# An antibody Fv against the strands of CcmA

The surface we are looking at is a run of strands, edged by loops, on the bacterial cell shape determination protein CcmA. It mixes glycines and hydrophobic side chains with glutamates, lysines and glutamines, and our binder, an antibody Fv, covers it with loops from both chains.

Here is the target: MTVRNQKKYRTDIVNTVIGEDSTVKGVLHSQRSIRIEGSFEGEVNSQGEVYIGQKSKVKATLIAKHVVVGGEVIGNIEAIKSLHILKTGRVYGDIAGDELKIDEGGVYKGKVNMDIISAKNAYEGSFQLAKK

And here is the starting design: VH: QVQLQESGPGLVKPSQTLSLTCSFSGFSGPVELLPFGWIRQPSGKGLEWLAYIAAFDSKLYNPSLKSRLTISKDTSKNQVSLKITSVTAADTAVYFCARVRRLAFDYWGQGTLVTVSS VL: DIQMTQSTSSLSASVGDRVTITCRASQRISVRLAWYQQKPGKAVKLLIYYASRLQSGVPSRFSGSGSGTDYTLTISSLQQEDFATYFCQQSYNYPWTFGQGTKLEIK

The predicted pose of the binder on its target:
């Protein structure tokens, strides 16, 4: 079965960017996609994609259709469709969603929600940490 | 064995501040990551969401009551609290605390009745 | 605010019946919908999240479906312990809101 490249397909309109060297605390709710390159603490809730850049440090609950993690996240991730942890990504907390991809070098420590485990589309790379 | 238990004053006079506490235990993972909400139900009526405290103490309030509500979490005591200022008879309800996960309230306390009466 | 409407406030059925409870949102909510069961003297119980996903420990006779604005909870074969009040709740936008409830009574 052909697996589509998801990064190009997820080009929802980004209406919020938190730049490098910025720090924000609070609840960020957007009907569109969010990109975080700086520091954030609290909750991020997007109807689209949340992208966490390589130098970003996030202490938050992340809720989105798609979540892409290139930086550090301490908190729970509710990625309704997919979570992708890039090779530079570090996630500490519980995750839920339909699909999980962890690139070689990515780090995940926490509990995987049963929905991800039970979904036929669930994907986990060659790296396993804190399984079950 | 997840547990949530609300505690409240039972009876409060109008114009006073209602203080509610929810003790929680048995959830896995760091306490600072556990999100909680408060919901109330007036007698014979539906459920109304009041407040939500996310990981790391980020807070969101129902806008219809926002100026009157304060939610907090004490991680050393495993407690979530709600205060409602300037109460009236309309605040008479059963008050529930609940854990938030997967955009839902997946564990609820038993609820505590608060009556606002002169 | 997104209004959630459960058009039937009370429903009578017999053990063994298939029961359907409906919930309509005032706008599309992208399957961000949960169903709850409430019995007197008991904690409220989550049944369904994301419109169709069964919560751990909930009997498989419960199921959820729907999309857009229209959602249903189905009990495929009603049991004695299932009569209760059932609420839907949207989590698409704040404030999160609940339907008014549907009381399921045994005939």
């Amino acid at each position: 079965m052909t697996v589509r490249n998801q990064k190009k397909y997820r080009t929802d309109i980004v209406n919020t960017v938190i730049g490098e060297d910025s720090t924000v605390k609070g609840v960020l709710h957007s009907q569109r996609s969010i990109r975080i390159e700086g520091s954030f603490e609290g909750e991020v809730n997007s109807q689209g994609e949340v992208y966490i850049g390589q130098k970003s440090k996030v202490k938050a609950t992340l809720i989105a259709k798609h979540v892409v993690v290139g930086g550090e996240v301490i908190g729970n991730i509710e990625a309704i469709k997919s979570l992708h942890i890039l090779k530079t990504g570090r996630v500490y907390g519980d995750i839920a969603g339909d699909e999980l991809k962890i690139d070689e070098g990515g780090v995940y420590k926490g509990k995987v929600n049963m929905d991800i485990i039970s979904a036929k589309n669930a994907y986990e790379g060659s790296f396993q940490l804190a399984k079950k | 064995q997840v547990q949530l238990q609300e505690s409240g004053p039972g009876l409060v006079k109008p114009s006073q501040t209602l203080s509610l506490t929810c003790s929680f235990s048995g959830f896995s993972g760091p306490v600072e990551l556990l999100p909680f909400g408060w919901i109330r139900q007036p007698s014979g009526k539906g459920l109304e969401w009041l407040a939500y405290i996310a990981a790391f103490d980020s807070k969101l309030y129902n806008p219809s009551l926002k100026s009157r509500l304060t939610i907090s979490k004490d991680t050393s005591k495993n407690q979530v609290s709600l205060k409602i200022t300037s109460v009236t008879a309309a605040d008479t309800a059963v008050y529930f605390c609940a854990r938030v996960r997967r955009l839902a309230f997946d564990y609820w306390g038993q609820g505590t009745l608060v009556t606002v009466s002169s | 605010d997104i209004q959630m409407t459960q058009s039937t406030s009370s429903l009578s059925a017999s053990v063994g019946d298939r029961v359907t409870i409906t919930c309509r949102a005032s706008q599309r909510i992208s399957v961000r919908l949960a169903w709850y069961q409430q019995k007197p003297g008991k904690a409220v119980k989550l049944l369904i999240y994301y419109a169709s996903r069964l919560q751990s420990g909930v009997p498989s006779r419960f199921s959820g479906s729907g999309s857009g604005t229209d959602y249903t909870l189905t009990i495929s074969s009603l049991q004695q312990e299932d009569f209760a009040t059932y609420f839907c709740q949207q989590s698409y936008n704040y404030p999160w809101t609940f339907g008014q409830g549907t009381k399921l009574e045994i005939k």

The structures and binding effects are all computed, not measured, and may be mistaken. Binder residues carry H: for the heavy chain or L: for the light chain, and target residues have no prefix. Numbering runs sequentially along each chain.

## CDR-H2 and the loops around it

We begin with H:A55H/H:S58V/H:R102Y. H:Ala55 grazes Gly42 and Thr61, H:Ser58 rests on Gly42, and H:Arg102 lies against Glu78, making a backbone hydrogen bond. Predicted affinity decreases sharply, so we keep the starting design. The variant cannot be placed reliably on the target, which leaves no contacts to explain the loss.

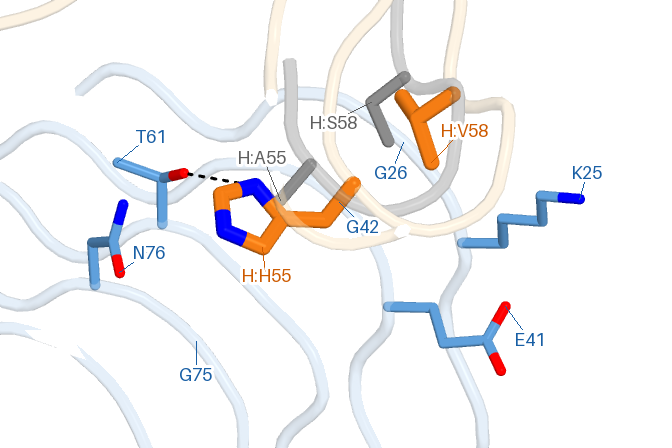
H:S58V/H:A55H near Gly26, Gly42 and Thr61, with old side chains gray, new ones orange and target residues blue. Dashes in these pictures mark polar contacts in a single prediction; a bond that most other predictions lack is treated as absent in the text.

The second step is H:F56L/H:L103F/L:S56R. H:Phe56 sits among Glu41, Lys59, Ala60 and Ile74, H:Leu103 touches Ile63, and L:Ser56 has no steady partner. This variant is expected to be a far weaker binder, and we drop it. Its position is uncertain; reshaping two packing residues at once may spoil the fit.

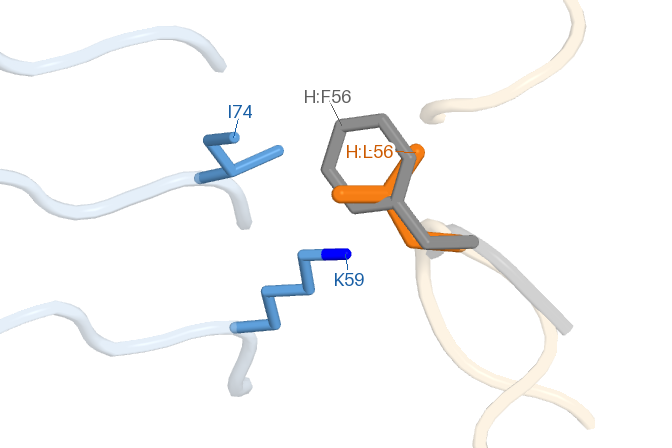
H:F56L near Lys59 and Ile74, with the old binder laid onto the new pose.

Next, H:S58N/L:Y50I replaces the serine on Gly42 and a tyrosine lying against Ile80. Predicted affinity is essentially unchanged, and the starting design stays. H:Asn58 still meets Gly42, while L:Ile50 only brushes Ile80. Elsewhere, H:Tyr52 loses its hydrogen bond to Glu43 and L:Ser30 gains one to Gln47, so gains and losses may cancel.

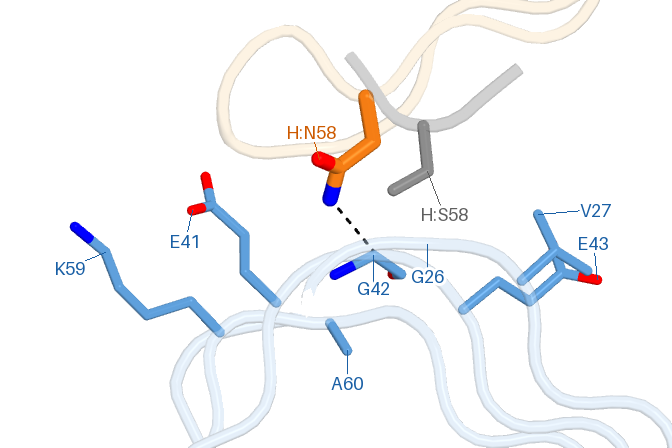
H:S58N beside Gly26, Gly42 and Glu43.

Step four, L:S56M, changes only the CDR-L2 serine that has no lasting target contact. The design is predicted to bind about as well as before, and we retain serine. The methionine just reaches Met114, presumably too lightly to matter.

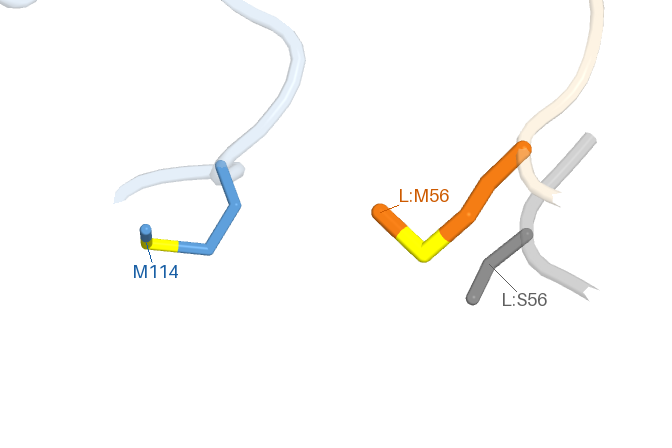
L:S56M and the target's Met114.

Now consider H:S58A, which takes the hydroxyl off the serine resting on Gly42. Predicted affinity increases, and this becomes the best design so far. The alanine packs against Gly26. Glycines leave the target's backbone exposed, and a methyl group can probably settle against it without the cost of burying a hydroxyl.

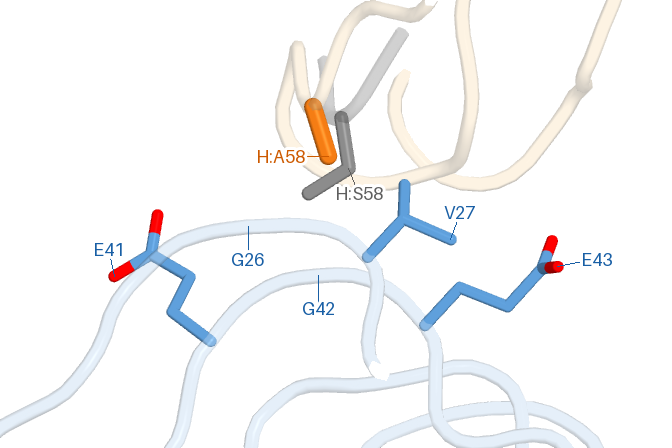
H:S58A beside Gly26, Val27 and Gly42.

On that background comes H:L33F/H:A58Y/L:N93G. H:Leu33 touches Gly75, H:Ala58 touches Gly26, and L:Asn93 has no steady contact in this design. The variant is predicted to bind worse and is set aside.

Yet H:Phe33 spreads over Ile74, Gly75, Asn76 and Gly93, while H:Tyr58 covers Lys25, Gly26, Glu41 and Gly42 and hydrogen bonds to Glu41. Meanwhile H:Phe56 loses Glu41, so the new rings may be crowding it, and L:Gly93 may loosen its own loop. Touching more of the target does not guarantee a better fit.

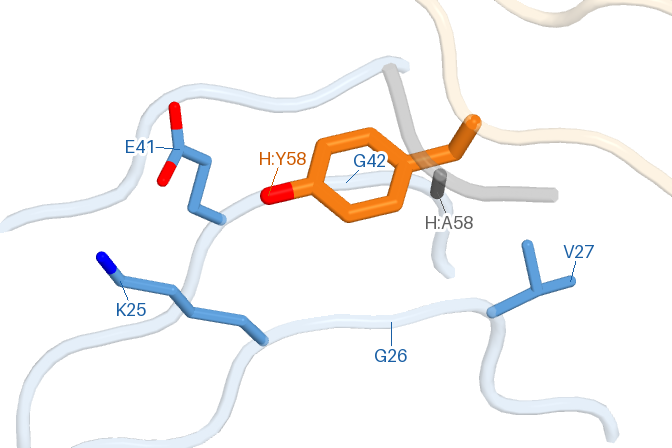
H:A58Y with Lys25, Gly26, Glu41 and Gly42.

## CDR-H2 and the light chain around Gln47

Step seven is H:F56Y/H:L60V/L:R32Y. H:Phe56 lies against Glu41, Lys59 and Ala60, H:Leu60 touches Val27, and L:Arg32 hydrogen bonds to Gln47. The result is expected to be a stronger binder, and all three substitutions join the best design so far.

H:Tyr56 keeps the ring's packing and adds a hydrogen bond to the backbone of Ile74. H:Val60 still touches Val27. L:Tyr32 lies across Gln47, Lys65 and Ile80, and removes a positive charge from beside that lysine. Either tyrosine could explain the gain, but this step cannot divide the credit.

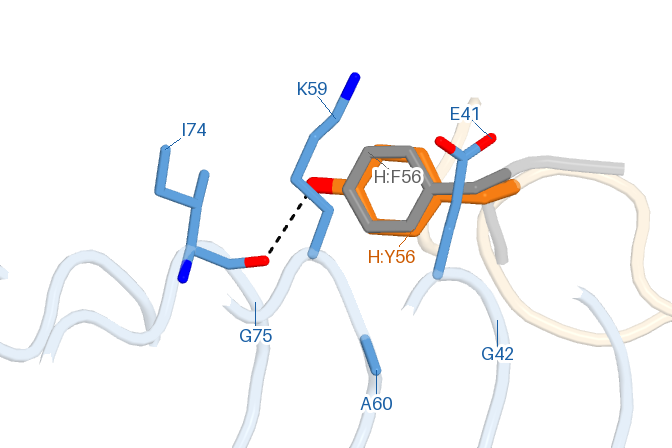
H:F56Y among Glu41, Lys59, Ala60 and Ile74.

L:Y94V then replaces the CDR-L3 ring that rests on His29. Predicted affinity decreases, so the tyrosine stays. Valine makes no steady contact and is probably too short to reach the histidine. Because this substitution comes alone, we can assign the loss to it.

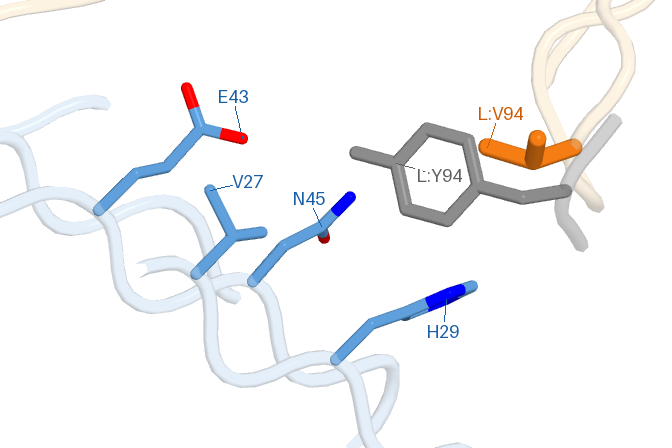
L:Y94V near Val27, His29, Glu43 and Asn45.

In H:A104S/L:S30G/L:Y32R, the outgoing alanine has no steady partner, the serine hydrogen bonds to Lys65, and the tyrosine spans Gln47, Lys65 and Ile80. This design is predicted to bind worse, and we leave it behind. L:Arg32 hydrogen bonds to Asn45, Gln47 and the backbone of Ser46, while H:Ser104 and L:Gly30 find no partner. The new bonds apparently fail to repay what these positions give up at Lys65 and Ile80.

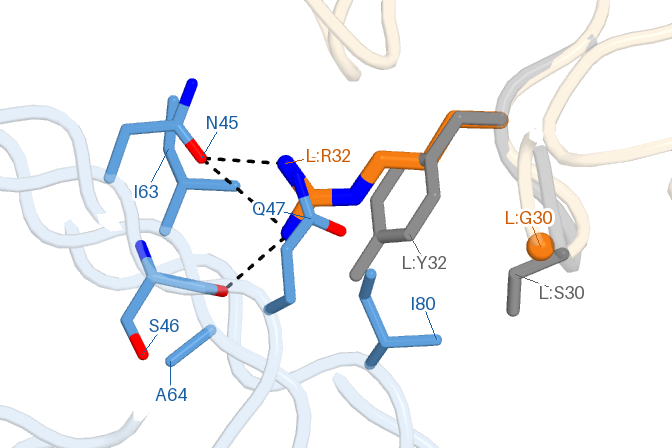
L:Y32R/L:S30G near Asn45, Ser46, Gln47 and Ile80, with the old binder laid onto the new pose.

Step ten, H:A58F/L:Y32D, changes that same tyrosine and the alanine now sitting on Gly26 and Gly42. There is a large decrease in predicted affinity, and neither substitution is kept. No dependable pose emerges. We can only suspect that phenylalanine crowds the glycines, or that aspartate cannot supply the ring's packing.

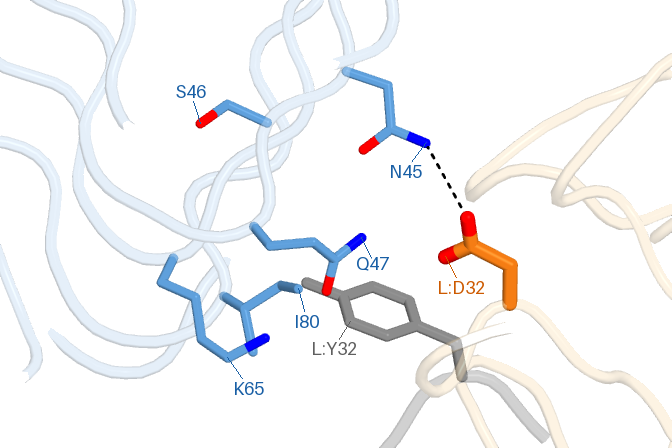
L:Y32D with Gln47, Lys65 and Ile80.

## The Lys59 and Ile80 patches

Next we have H:Y56E/L:Y50W/L:R53H. H:Tyr56 contacts Glu41, Lys59, Ala60 and the backbone of Ile74; L:Tyr50 leans on Ile80; and L:Arg53 forms a salt bridge with Asp98. The variant is expected to be a much weaker binder and is discarded.

H:Glu56 holds none of the tyrosine's contacts, perhaps because it lacks a ring and Glu41 repels it. L:Trp50 touches Ile80 and Gly97, and L:His53 keeps only a hydrogen bond to Asp98, so the lost salt bridge may contribute too.

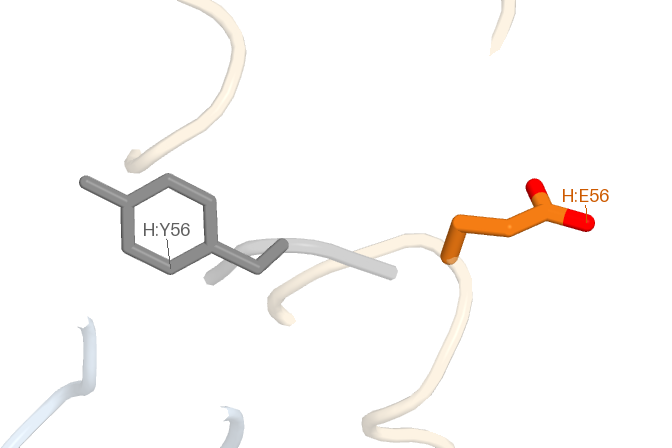
H:Y56E, with the old binder laid onto the new pose and no target residue close enough to draw.

H:Y56D/H:A58P/L:Y32P replaces the tyrosine on Lys59, the alanine on the glycines and the tyrosine spanning Gln47 and Ile80. Predicted affinity decreases steeply, and the best design so far stands. With no trustworthy placement, the reason is conjecture: two rings are gone, and prolines may distort both loops.

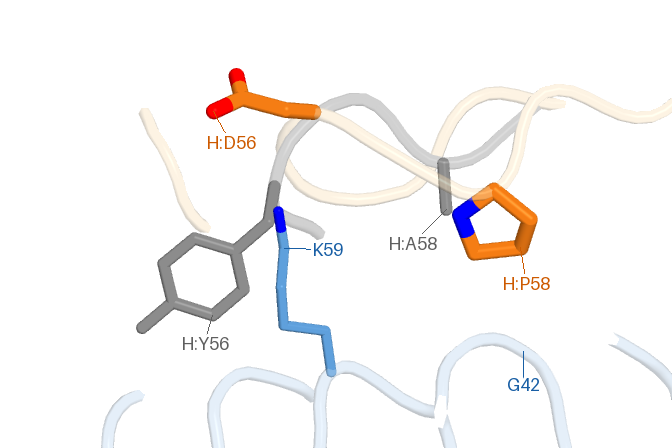
H:A58P/H:Y56D near Gly42 and Lys59, with the old binder laid onto the new pose.

## The light chain at His29 and Lys65

Step thirteen is L:Y92N. This tyrosine lies against Gln31 and Gln47 and makes backbone hydrogen bonds to His29 and Gln47. Predicted affinity holds about level, and we keep the tyrosine. Asparagine preserves the backbone bond to His29 and also hydrogen bonds to Gln47, which may offset the missing ring.

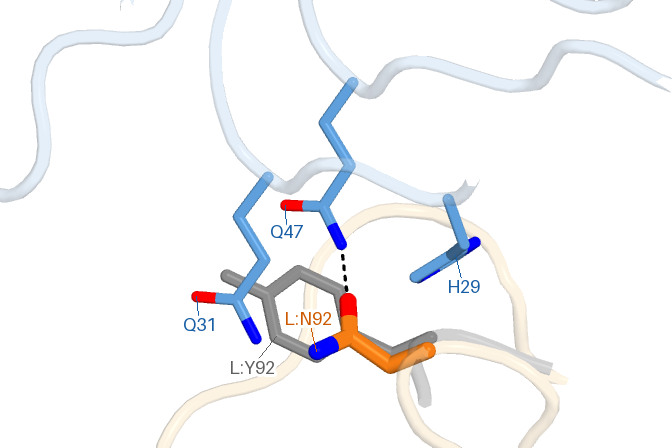
L:Y92N beside His29, Gln31 and Gln47.

Then comes H:K59R/L:Y32M/L:Y94R. The binder's H:Lys59 skims Val27, L:Tyr32 covers Gln47, Lys65 and Ile80, and L:Tyr94 meets His29. The combination is predicted to bind far worse and is not carried forward. Neither arginine finds a steady partner, and L:Met32 retains only Gln47. Lost aromatic packing is the likely cause, in line with the earlier substitutions at both light-chain positions.

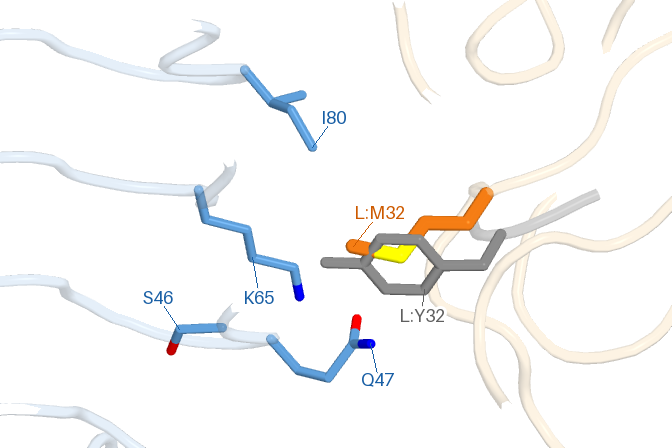
L:Y32M with Ser46, Gln47, Lys65 and Ile80.

Now take L:S30D/L:V31I. The serine hydrogen bonds to Lys65, and the valine has no lasting contact. Predicted affinity increases, making this the best design so far. L:Asp30 forms a salt bridge with Lys65, and the longer L:Ile31 reaches Ile80, although L:Tyr32 lets go of that residue. Both charge pairing and hydrophobic contact plausibly help, and we cannot separate them.

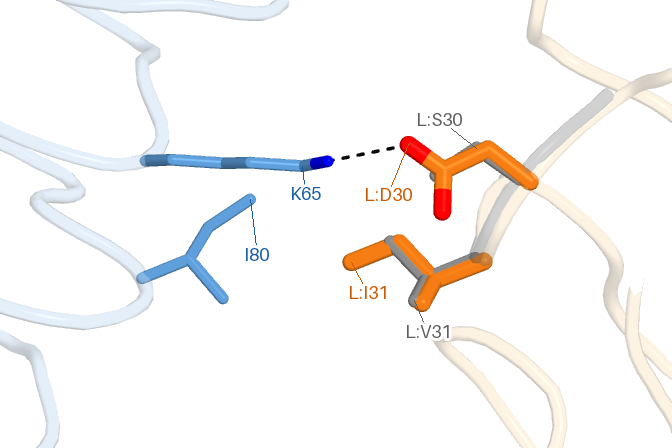
L:S30D/L:V31I beside Lys65 and Ile80.

## The whole interface

The best design overall carries H:F56Y/H:S58A/H:L60V/L:S30D/L:V31I/L:R32Y. It is predicted to bind far better than the starting design, and its interface is modelled with confidence.

Here is its sequence: VH: QVQLQESGPGLVKPSQTLSLTCSFSGFSGPVELLPFGWIRQPSGKGLEWLAYIAAYDAKVYNPSLKSRLTISKDTSKNQVSLKITSVTAADTAVYFCARVRRLAFDYWGQGTLVTVSS VL: DIQMTQSTSSLSASVGDRVTITCRASQRIDIYLAWYQQKPGKAVKLLIYYASRLQSGVPSRFSGSGSGTDYTLTISSLQQEDFATYFCQQSYNYPWTFGQGTKLEIK

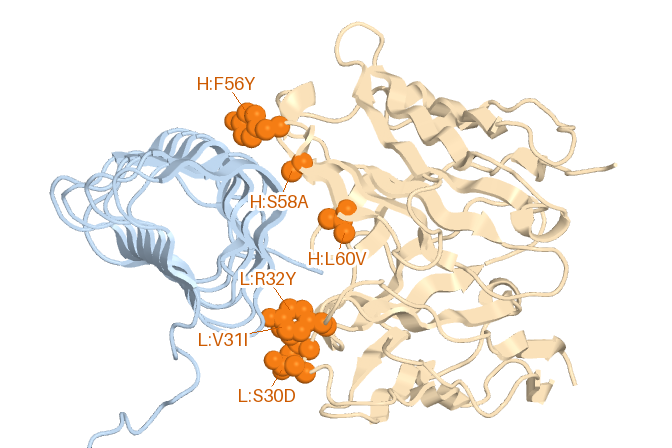
The final complex, with the target pale blue, the binder pale orange and side chains that differ from the start as orange spheres.

So what does CcmA want from a binder? On the heavy chain, the predictions favor a ring at H:56, with tyrosine able to pack on Glu41, Lys59 and Ala60 and bond to the backbone of Ile74. Nearby at H:58, they favor a small alanine against Gly26 and Gly42, the one gain traced to a single substitution.

On the light chain, they favor an acid at L:30 facing Lys65, a hydrophobic side chain at L:31 long enough to reach Ile80, and tyrosines at L:32 and L:94 against Gln47 and His29, respectively. The salt bridge from L:Arg53 to Asp98 remains in the best design, while L:92 tolerates asparagine and L:56 tolerates methionine.

The predictions argue against bulky rings or proline at H:58, acids at H:56, and giving up the rings at H:56, L:32 or L:94. Of those warnings, only the one at L:94 rests on a substitution tested alone.